Client: The target is an acyl carrier protein from Acetobacteraceae, with this sequence: MINVQQNIAALASSEDVVLNALRVAVMRKLGSAGRRAPAIEDSSNLLEVGVVDSQGLLDLILEVEEVCGLMFDPGRINFEDGVTLRALALAFA

The starting design is an 85-residue minibinder: SEVEKARRALKLLIEDFEERGMSKELIKIAKRGLKADEEKMYSYKKFLDEILKDMKYDPLPSEAGKKGYQTMKEYIKKKEEEEKQ

Co-folded model of the target and the binder:
């Protein structure tokens, strides 16, 4: 009987999949621009530190939607804390 | 009302984005906001404001719906360059 564990794993998998997809997409964009792929903290403001520009952020969001089959919901983001990987991951239900 | 102002602002932004030929990703997200319900529309507007701030986007008098003024300013600048020399 594993239906409960399957549901828990699906929830954890969804959150981990989104965060991983975000990291992969960021690394891909940096590599395509010929930039080094630095370690990016989950709490780093992506725009402020210059990891991505605004267009890159939009590309990232749309890419993650397609990869994960989820929809971006900006209502889940607290913009006062900035646009971080953690904040973006929460925006994909 | 605040919702009506946000809806109008989104419409003007989308029109300006299309006129300037801004990215289709930006326009797609903005149009989602316009189609969303009241609460989500405002959330999309806040998100767009953050994005546009980073782009240093200046929606000229288009906060008042002056799309033509933006074009006129660019036209005058172009004519000045042609006539200056």
């Amino acid at each position: 009987m594993i239906n409960v564990q399957q549901n828990i794993a699906a929830l954890a998998s969804s959150e981990d999949v989104v965060l991983n997809a975000l990291r992969v997409a960021v690394m891909r964009k940096l590599g395509s621009a010929g930039r080094r792929a630095p370690a990016i903290e989950d709490s780093s403001n992506l725009l402020e530190v210059g990891v991505v520009d605004s267009q890159g952020l939009l590309d990232l969001i749309l890419e993650v939607e397609e990869v994960c089959g989820l929809m971006f919901d900006p209502g889940r983001i607290n913009f006062e804390d900035g646009v971080t990987l953690r904040a973006l991951a929460l925006a994909f239900a | 009302s605040e919702v009506e102002k946000a809806r109008r602002a989104l419409k003007l932004l989308i029109e300006d984005f299309e006129e300037r030929g801004m990215s289709k990703e930006l326009i797609k997200i903005a149009k989602r906001g316009l189609k969303a319900d009241e609460e989500k529309m405002y959330s999309y507007k806040k998100f767009l404001d953050e994005i546009l701030k980073d782009m240093k986007y200046d929606p000229l008098p288009s906060e008042a719906g002056k799309k033509g003024y933006q074009t006129m300013k660019e036209y005058i600048k172009k004519k000045e360059e042609e006539e200056k020399q």

What is the site like?

Consultant: The target offers a hydrophobic patch of L58, I61, L62, F72, P74 and F79, bordered by polar S54 and Q55 and acidic D59, E65 and D73. The binder faces it mainly with helices 2 and 3. All structures and binding effects here are computed predictions, not measurements.

Client: Each trial mutates the best binder so far, the parent sequence. What does L26->K do?

Consultant: Binder L26, in helix 2, rests against target L58. With lysine, the modelled interaction gets far weaker. No reliable bound arrangement emerges, probably because a charged side chain is costly to bury against leucine.

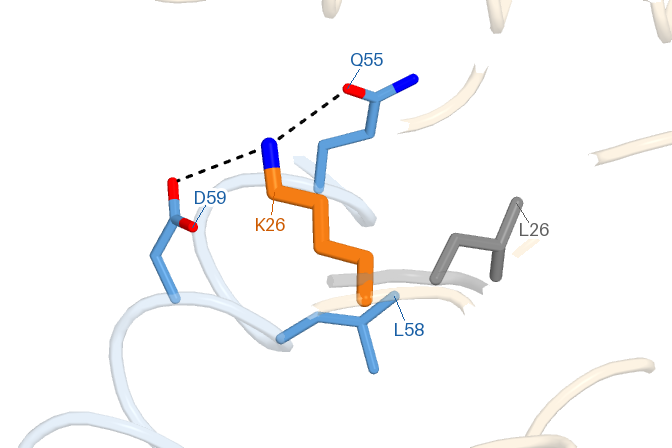
Binder mutation L26->K near target Q55, L58 and D59, with the old side chain gray, the new one orange and target residues blue. In every panel, a dashed line is a polar contact in that particular model; the description keeps to bonds found in a majority of the models.

Client: What about E50->A?

Consultant: Binder E50, in helix 3, lies against target F79. The modelled interaction gets stronger, and this becomes the parent sequence. Alanine only grazes F79, so the contacts do not explain the gain.

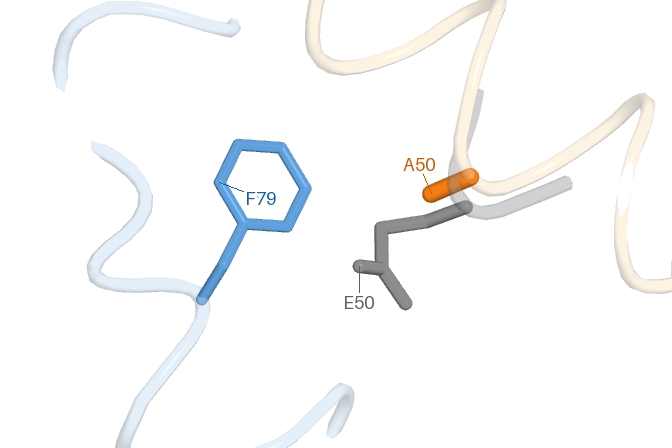
Binder mutation E50->A beside target F79.

Client: And E25->W together with F47->H?

Consultant: Binder E25 hydrogen-bonds to target Q55, touches L62 and sits near the like-charged D59. Binder F47, in helix 3, nestles among target L58, I61, F72, P74 and F79. The pair makes the modelled interaction much weaker, leaving the binder's placement uncertain. Polar histidine may suit that hydrophobic patch poorly, though the bulky tryptophan could also contribute.

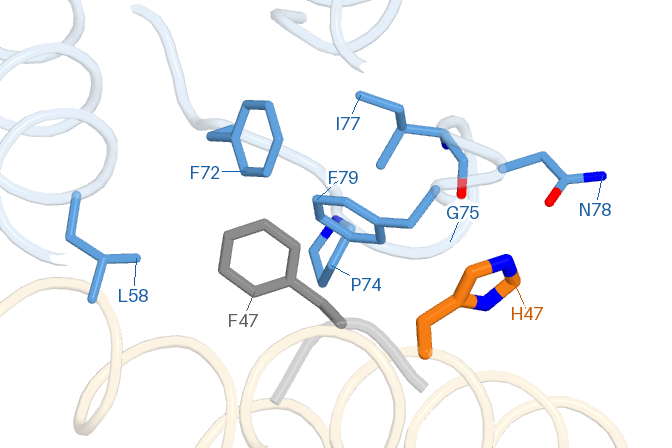
Binder mutation F47->H among target L58, F72, P74 and F79.

Client: How do L26->M, Y44->I and F47->M fare?

Consultant: Binder L26 meets target L58, binder Y44 meets target P74, and binder F47 covers the hydrophobic patch. The modelled interaction weakens greatly, and no dependable complex is predicted. All the replacements are hydrophobic, which suggests that shape matters as well, but their effects cannot be separated.

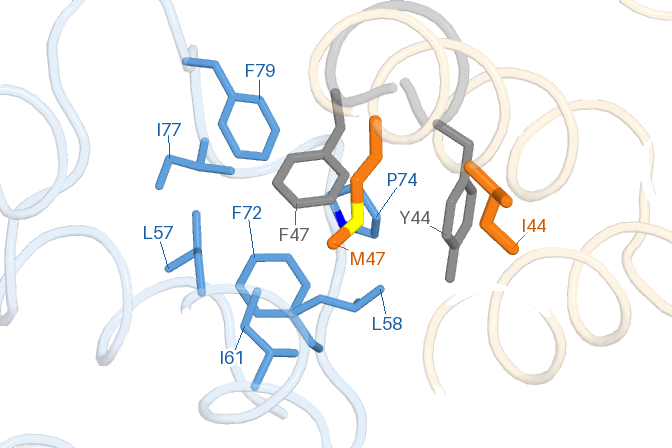
Binder mutations F47->M and Y44->I near target L58, I61, F72, P74 and F79.

Client: What happens with S23->F and I51->F?

Consultant: Binder S23, in a loop, hydrogen-bonds to target Q55, while binder I51, in helix 3, touches target S54. The modelled interaction gets weaker. F23 finds no lasting partner, and F51 touches target S54 and L58. Meanwhile binder F47 loses target I61, and binder M55 loses target S54. The added bulk may shift how helix 3 sits.

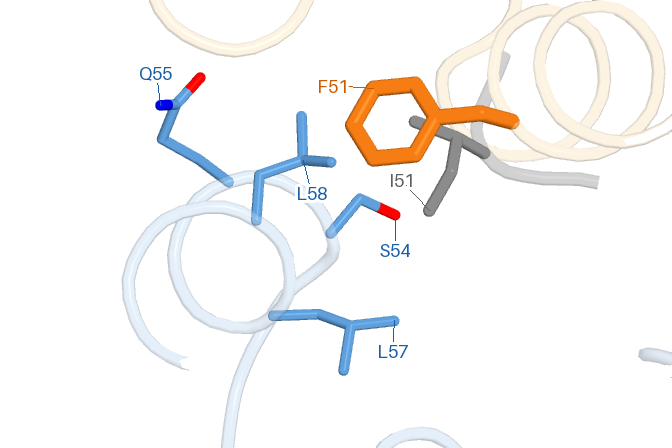
Binder mutation I51->F near target S54, Q55, L57 and L58.

Client: What of the trial with I29->K, R32->G and K46->T?

Consultant: In binder helix 2, I29 brushes target L58, L62 and F72, and R32 forms a salt bridge with target E65. Binder K46 leans on target F79. Here the modelled interaction is far weaker, with no convincing docking. Plausible causes include a charge beside hydrophobic residues, removal of the salt bridge, and glycine loosening the helix.

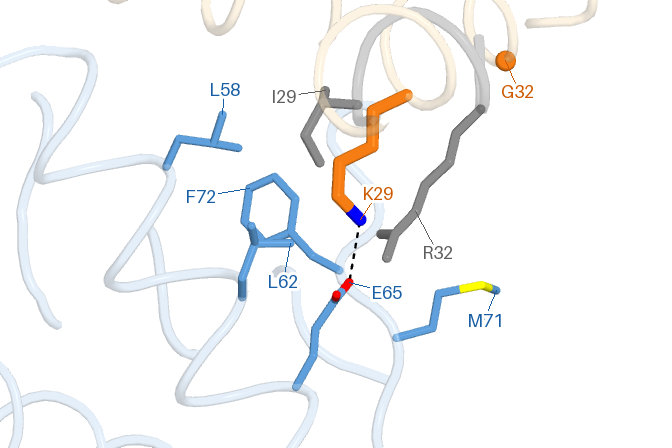
Binder mutations I29->K and R32->G near target L58, L62, E65 and F72.

Client: And K46->Y alone?

Consultant: Binder K46 reaches target F79 from helix 3. The modelled interaction stays about the same, so the parent sequence is kept. Tyrosine makes only glancing contact with F79, apparently gaining no useful ring stacking.

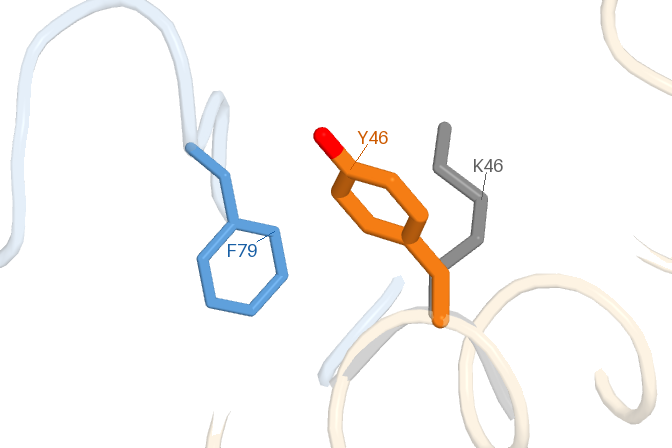
Binder mutation K46->Y beside target F79.

Client: What do E19->K, K35->N and S43->A do?

Consultant: Binder E19 and K35 have no persistent target contact, and binder S43, in helix 3, touches target P74. There is little change in the modelled interaction, and none is carried forward. Alanine still touches P74 and the other two remain unengaged, which probably explains the result.

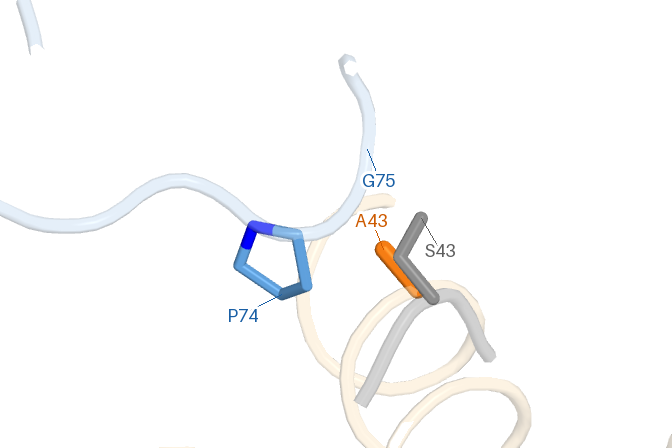
Binder mutation S43->A beside target P74 and G75.

Client: How about K40->M with S43->D?

Consultant: In the parent sequence, K40 of helix 3 has no stable target partner, while S43 sits against target P74. The modelled interaction strengthens, and both mutations are kept. M40 now meets target P74, and D43 meets P74 and G75 despite the nearby negative charge of target D73. Binder I51 also gains target L58 and F79, and binder M55 gains target Q55. Helix 3 may be seated better, though neither mutation can be credited alone.

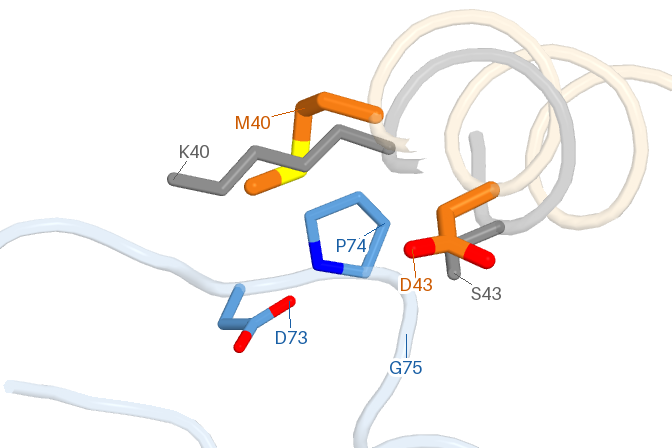
Binder mutations S43->D and K40->M near target D73, P74 and G75.

Client: What comes of K45->M, A50->E and P61->K?

Consultant: Binder K45, in helix 3, and P61, in a loop, make no regular target contact. Binder A50 by now rests on target F79. The modelled interaction gets stronger, and all three enter the parent sequence. The restored E50 lies against F79, M45 and K61 stay off the target, and binder D54 gains a hydrogen bond to the backbone of target S54. That bond may help, but the cause is unclear, especially as removing E50 was favorable earlier.

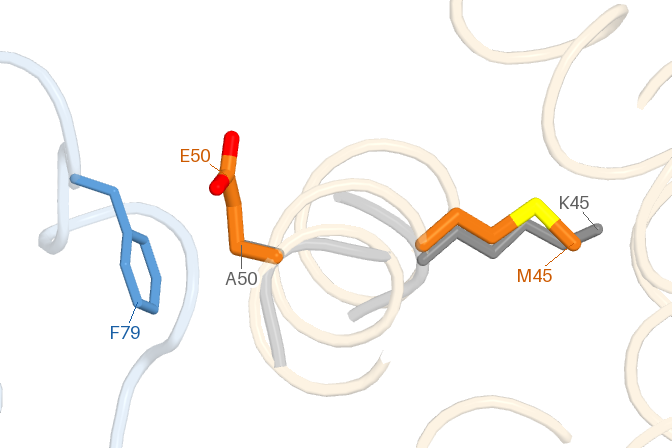
Binder mutations A50->E and K45->M, shown with target F79.

Client: And R32->Y, F47->L and D54->Y?

Consultant: Binder R32 pairs with target E65, binder F47 fills the hydrophobic patch, and binder D54 hydrogen-bonds to the side chain and backbone of target S54. A far weaker modelled interaction results, without a trustworthy binding geometry. Losing polar anchors on both sides while shrinking the central side chain is probably too much, though the blame cannot be divided.

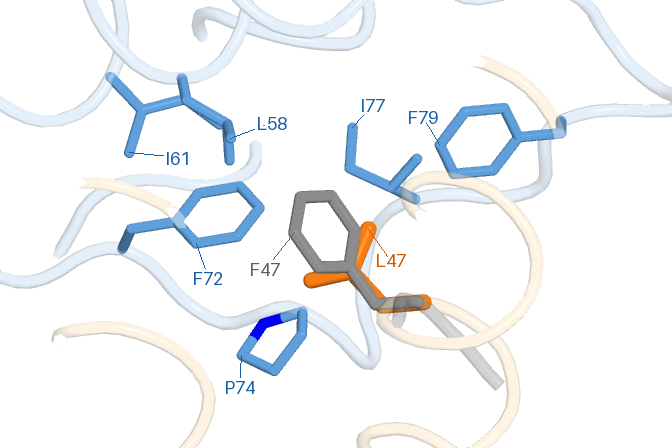
Binder mutation F47->L, laid onto the parent sequence's pose, among target L58, I61, F72, P74 and F79.

Client: What does S23->A do?

Consultant: The hydroxyl of binder S23 hydrogen-bonds to target Q55. The modelled interaction is essentially unchanged, and the parent sequence keeps serine. Alanine only skims Q55, so that bond seems dispensable, perhaps because water can replace it.

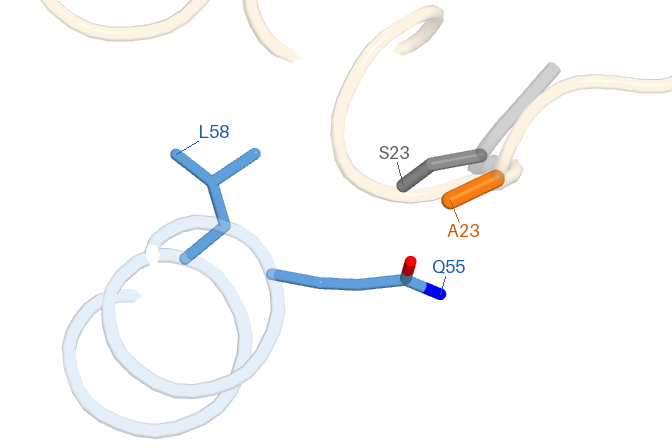
Binder mutation S23->A near target Q55 and L58.

Client: And R32->H?

Consultant: Binder R32 makes the salt bridge to target E65. Histidine leaves the modelled interaction weaker. It scarcely reaches target L62 and E65, and the bridge is gone. This single mutation suggests that arginine's length and charge matter, since histidine is shorter and mostly neutral.

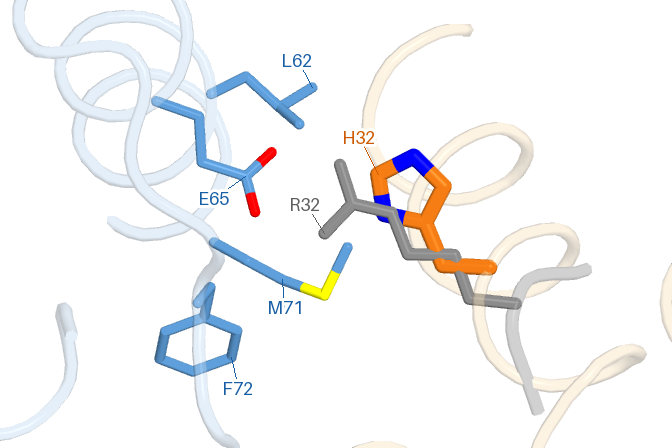
Binder mutation R32->H near target L62, E65, M71 and F72.

Client: How does I29->K with F47->H turn out?

Consultant: Binder I29 now rests against target L62, and binder F47 still occupies the hydrophobic patch. The modelled interaction becomes much weaker, and the binder cannot be placed with confidence. Both mutations put polar groups against nonpolar surface, a likely penalty, but neither is tested alone.

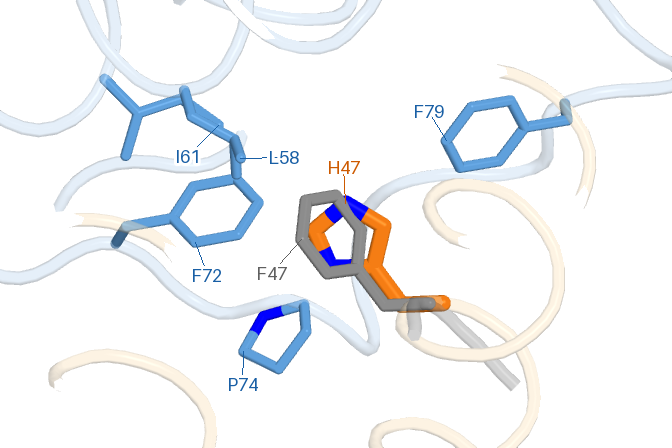
Binder mutation F47->H, laid onto the parent sequence's pose, among target L58, I61, F72, P74 and F79.

Client: What about R20->Q and D43->A?

Consultant: Binder R20, in helix 1, has no lasting target contact. Binder D43 touches target P74 and G75, close to D73. The modelled interaction holds about level, so the parent sequence stands. Alanine keeps P74 but drops both the G75 contact and the charge repulsion, which may offset each other. Aspartate does not appear essential here.

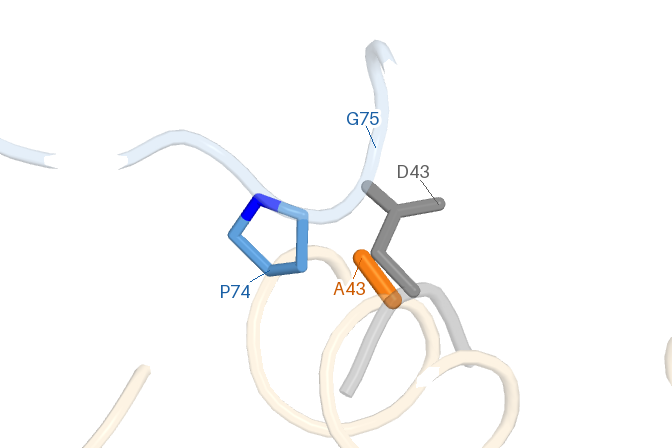
Binder mutation D43->A beside target P74 and G75.

Client: What happens with E50->I?

Consultant: Binder E50 lies against target F79. With isoleucine, the modelled interaction weakens. I50 still touches F79, but contacts shift elsewhere: binder E25, M40 and Y44 gain target L58, D73 and F72, respectively, while binder F47 loses target P74 and binder M55 loses target Q55. Isoleucine branches close to the backbone, so it may disturb the fit in a way that alanine and glutamate do not.

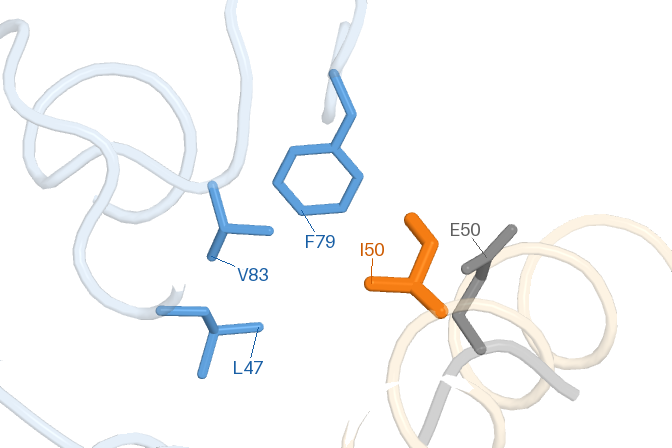
Binder mutation E50->I near target L47, F79 and V83.

Client: And L26->N, I51->D and D54->I?

Consultant: Binder L26 and I51 both touch target L58. I51 also meets target S54, to which binder D54 hydrogen-bonds. The modelled interaction gets far weaker, and no credible complex emerges. The likely trouble is reversed chemistry, with polar groups facing a leucine and a nonpolar one facing hydrogen-bond donors.

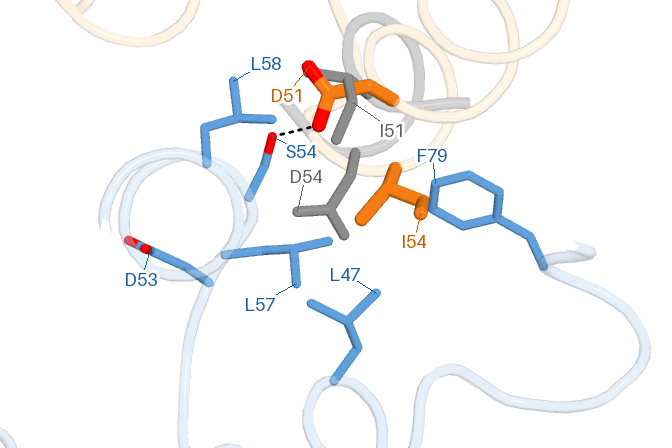
Binder mutations I51->D and D54->I near target D53, S54, L57 and L58.

Client: Which design comes out best overall?

Consultant: The best is this parent sequence: SEVEKARRALKLLIEDFEERGMSKELIKIAKRGLKADEEMMYDYMKFLDEILKDMKYDPLKSEAGKKGYQTMKEYIKKKEEEEKQ

It carries K40->M, S43->D, K45->M and P61->K, with position 50 back at glutamate. Its modelled interaction is far stronger than the starting design's, and its interface is predicted with confidence.

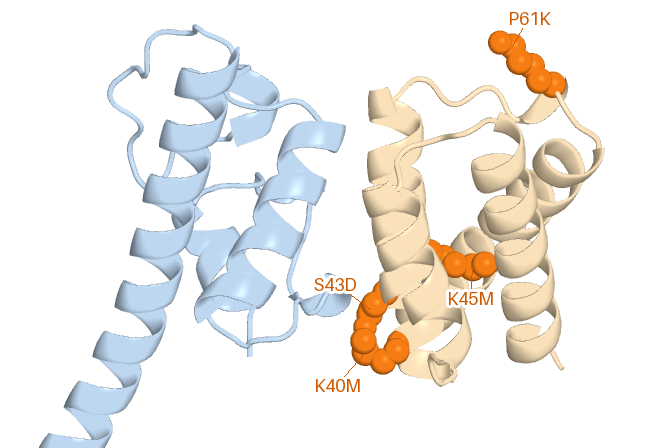
The whole final complex, with the target pale blue, the binder pale orange and side chains that differ from the start as orange spheres.

Client: So what does this target want from a binder?

Consultant: The predictions favor a hydrophobic center with polar anchors beside it. Binder F47 sits among target L58, I61, F72, P74 and F79, supported by aliphatic binder residues L26, I29 and I51, and by binder Y44 against target P74. On one side, a long, positive side chain at binder position 32 reaches target E65. On the other, binder D54 accepts hydrogen bonds from target S54. Single mutations support L26 and R32, whereas the case for the others rests on contacts and combined mutations.

Binder position 43 accepts serine, alanine or aspartate, position 23 tolerates alanine, and position 46 tolerates tyrosine. At position 50, the predictions favor alanine or glutamate, depending on the background, and disfavor isoleucine. They also favor keeping charged and polar groups out of the center, preserving both anchors, and avoiding extra hydrophobic bulk that could unseat helix 3.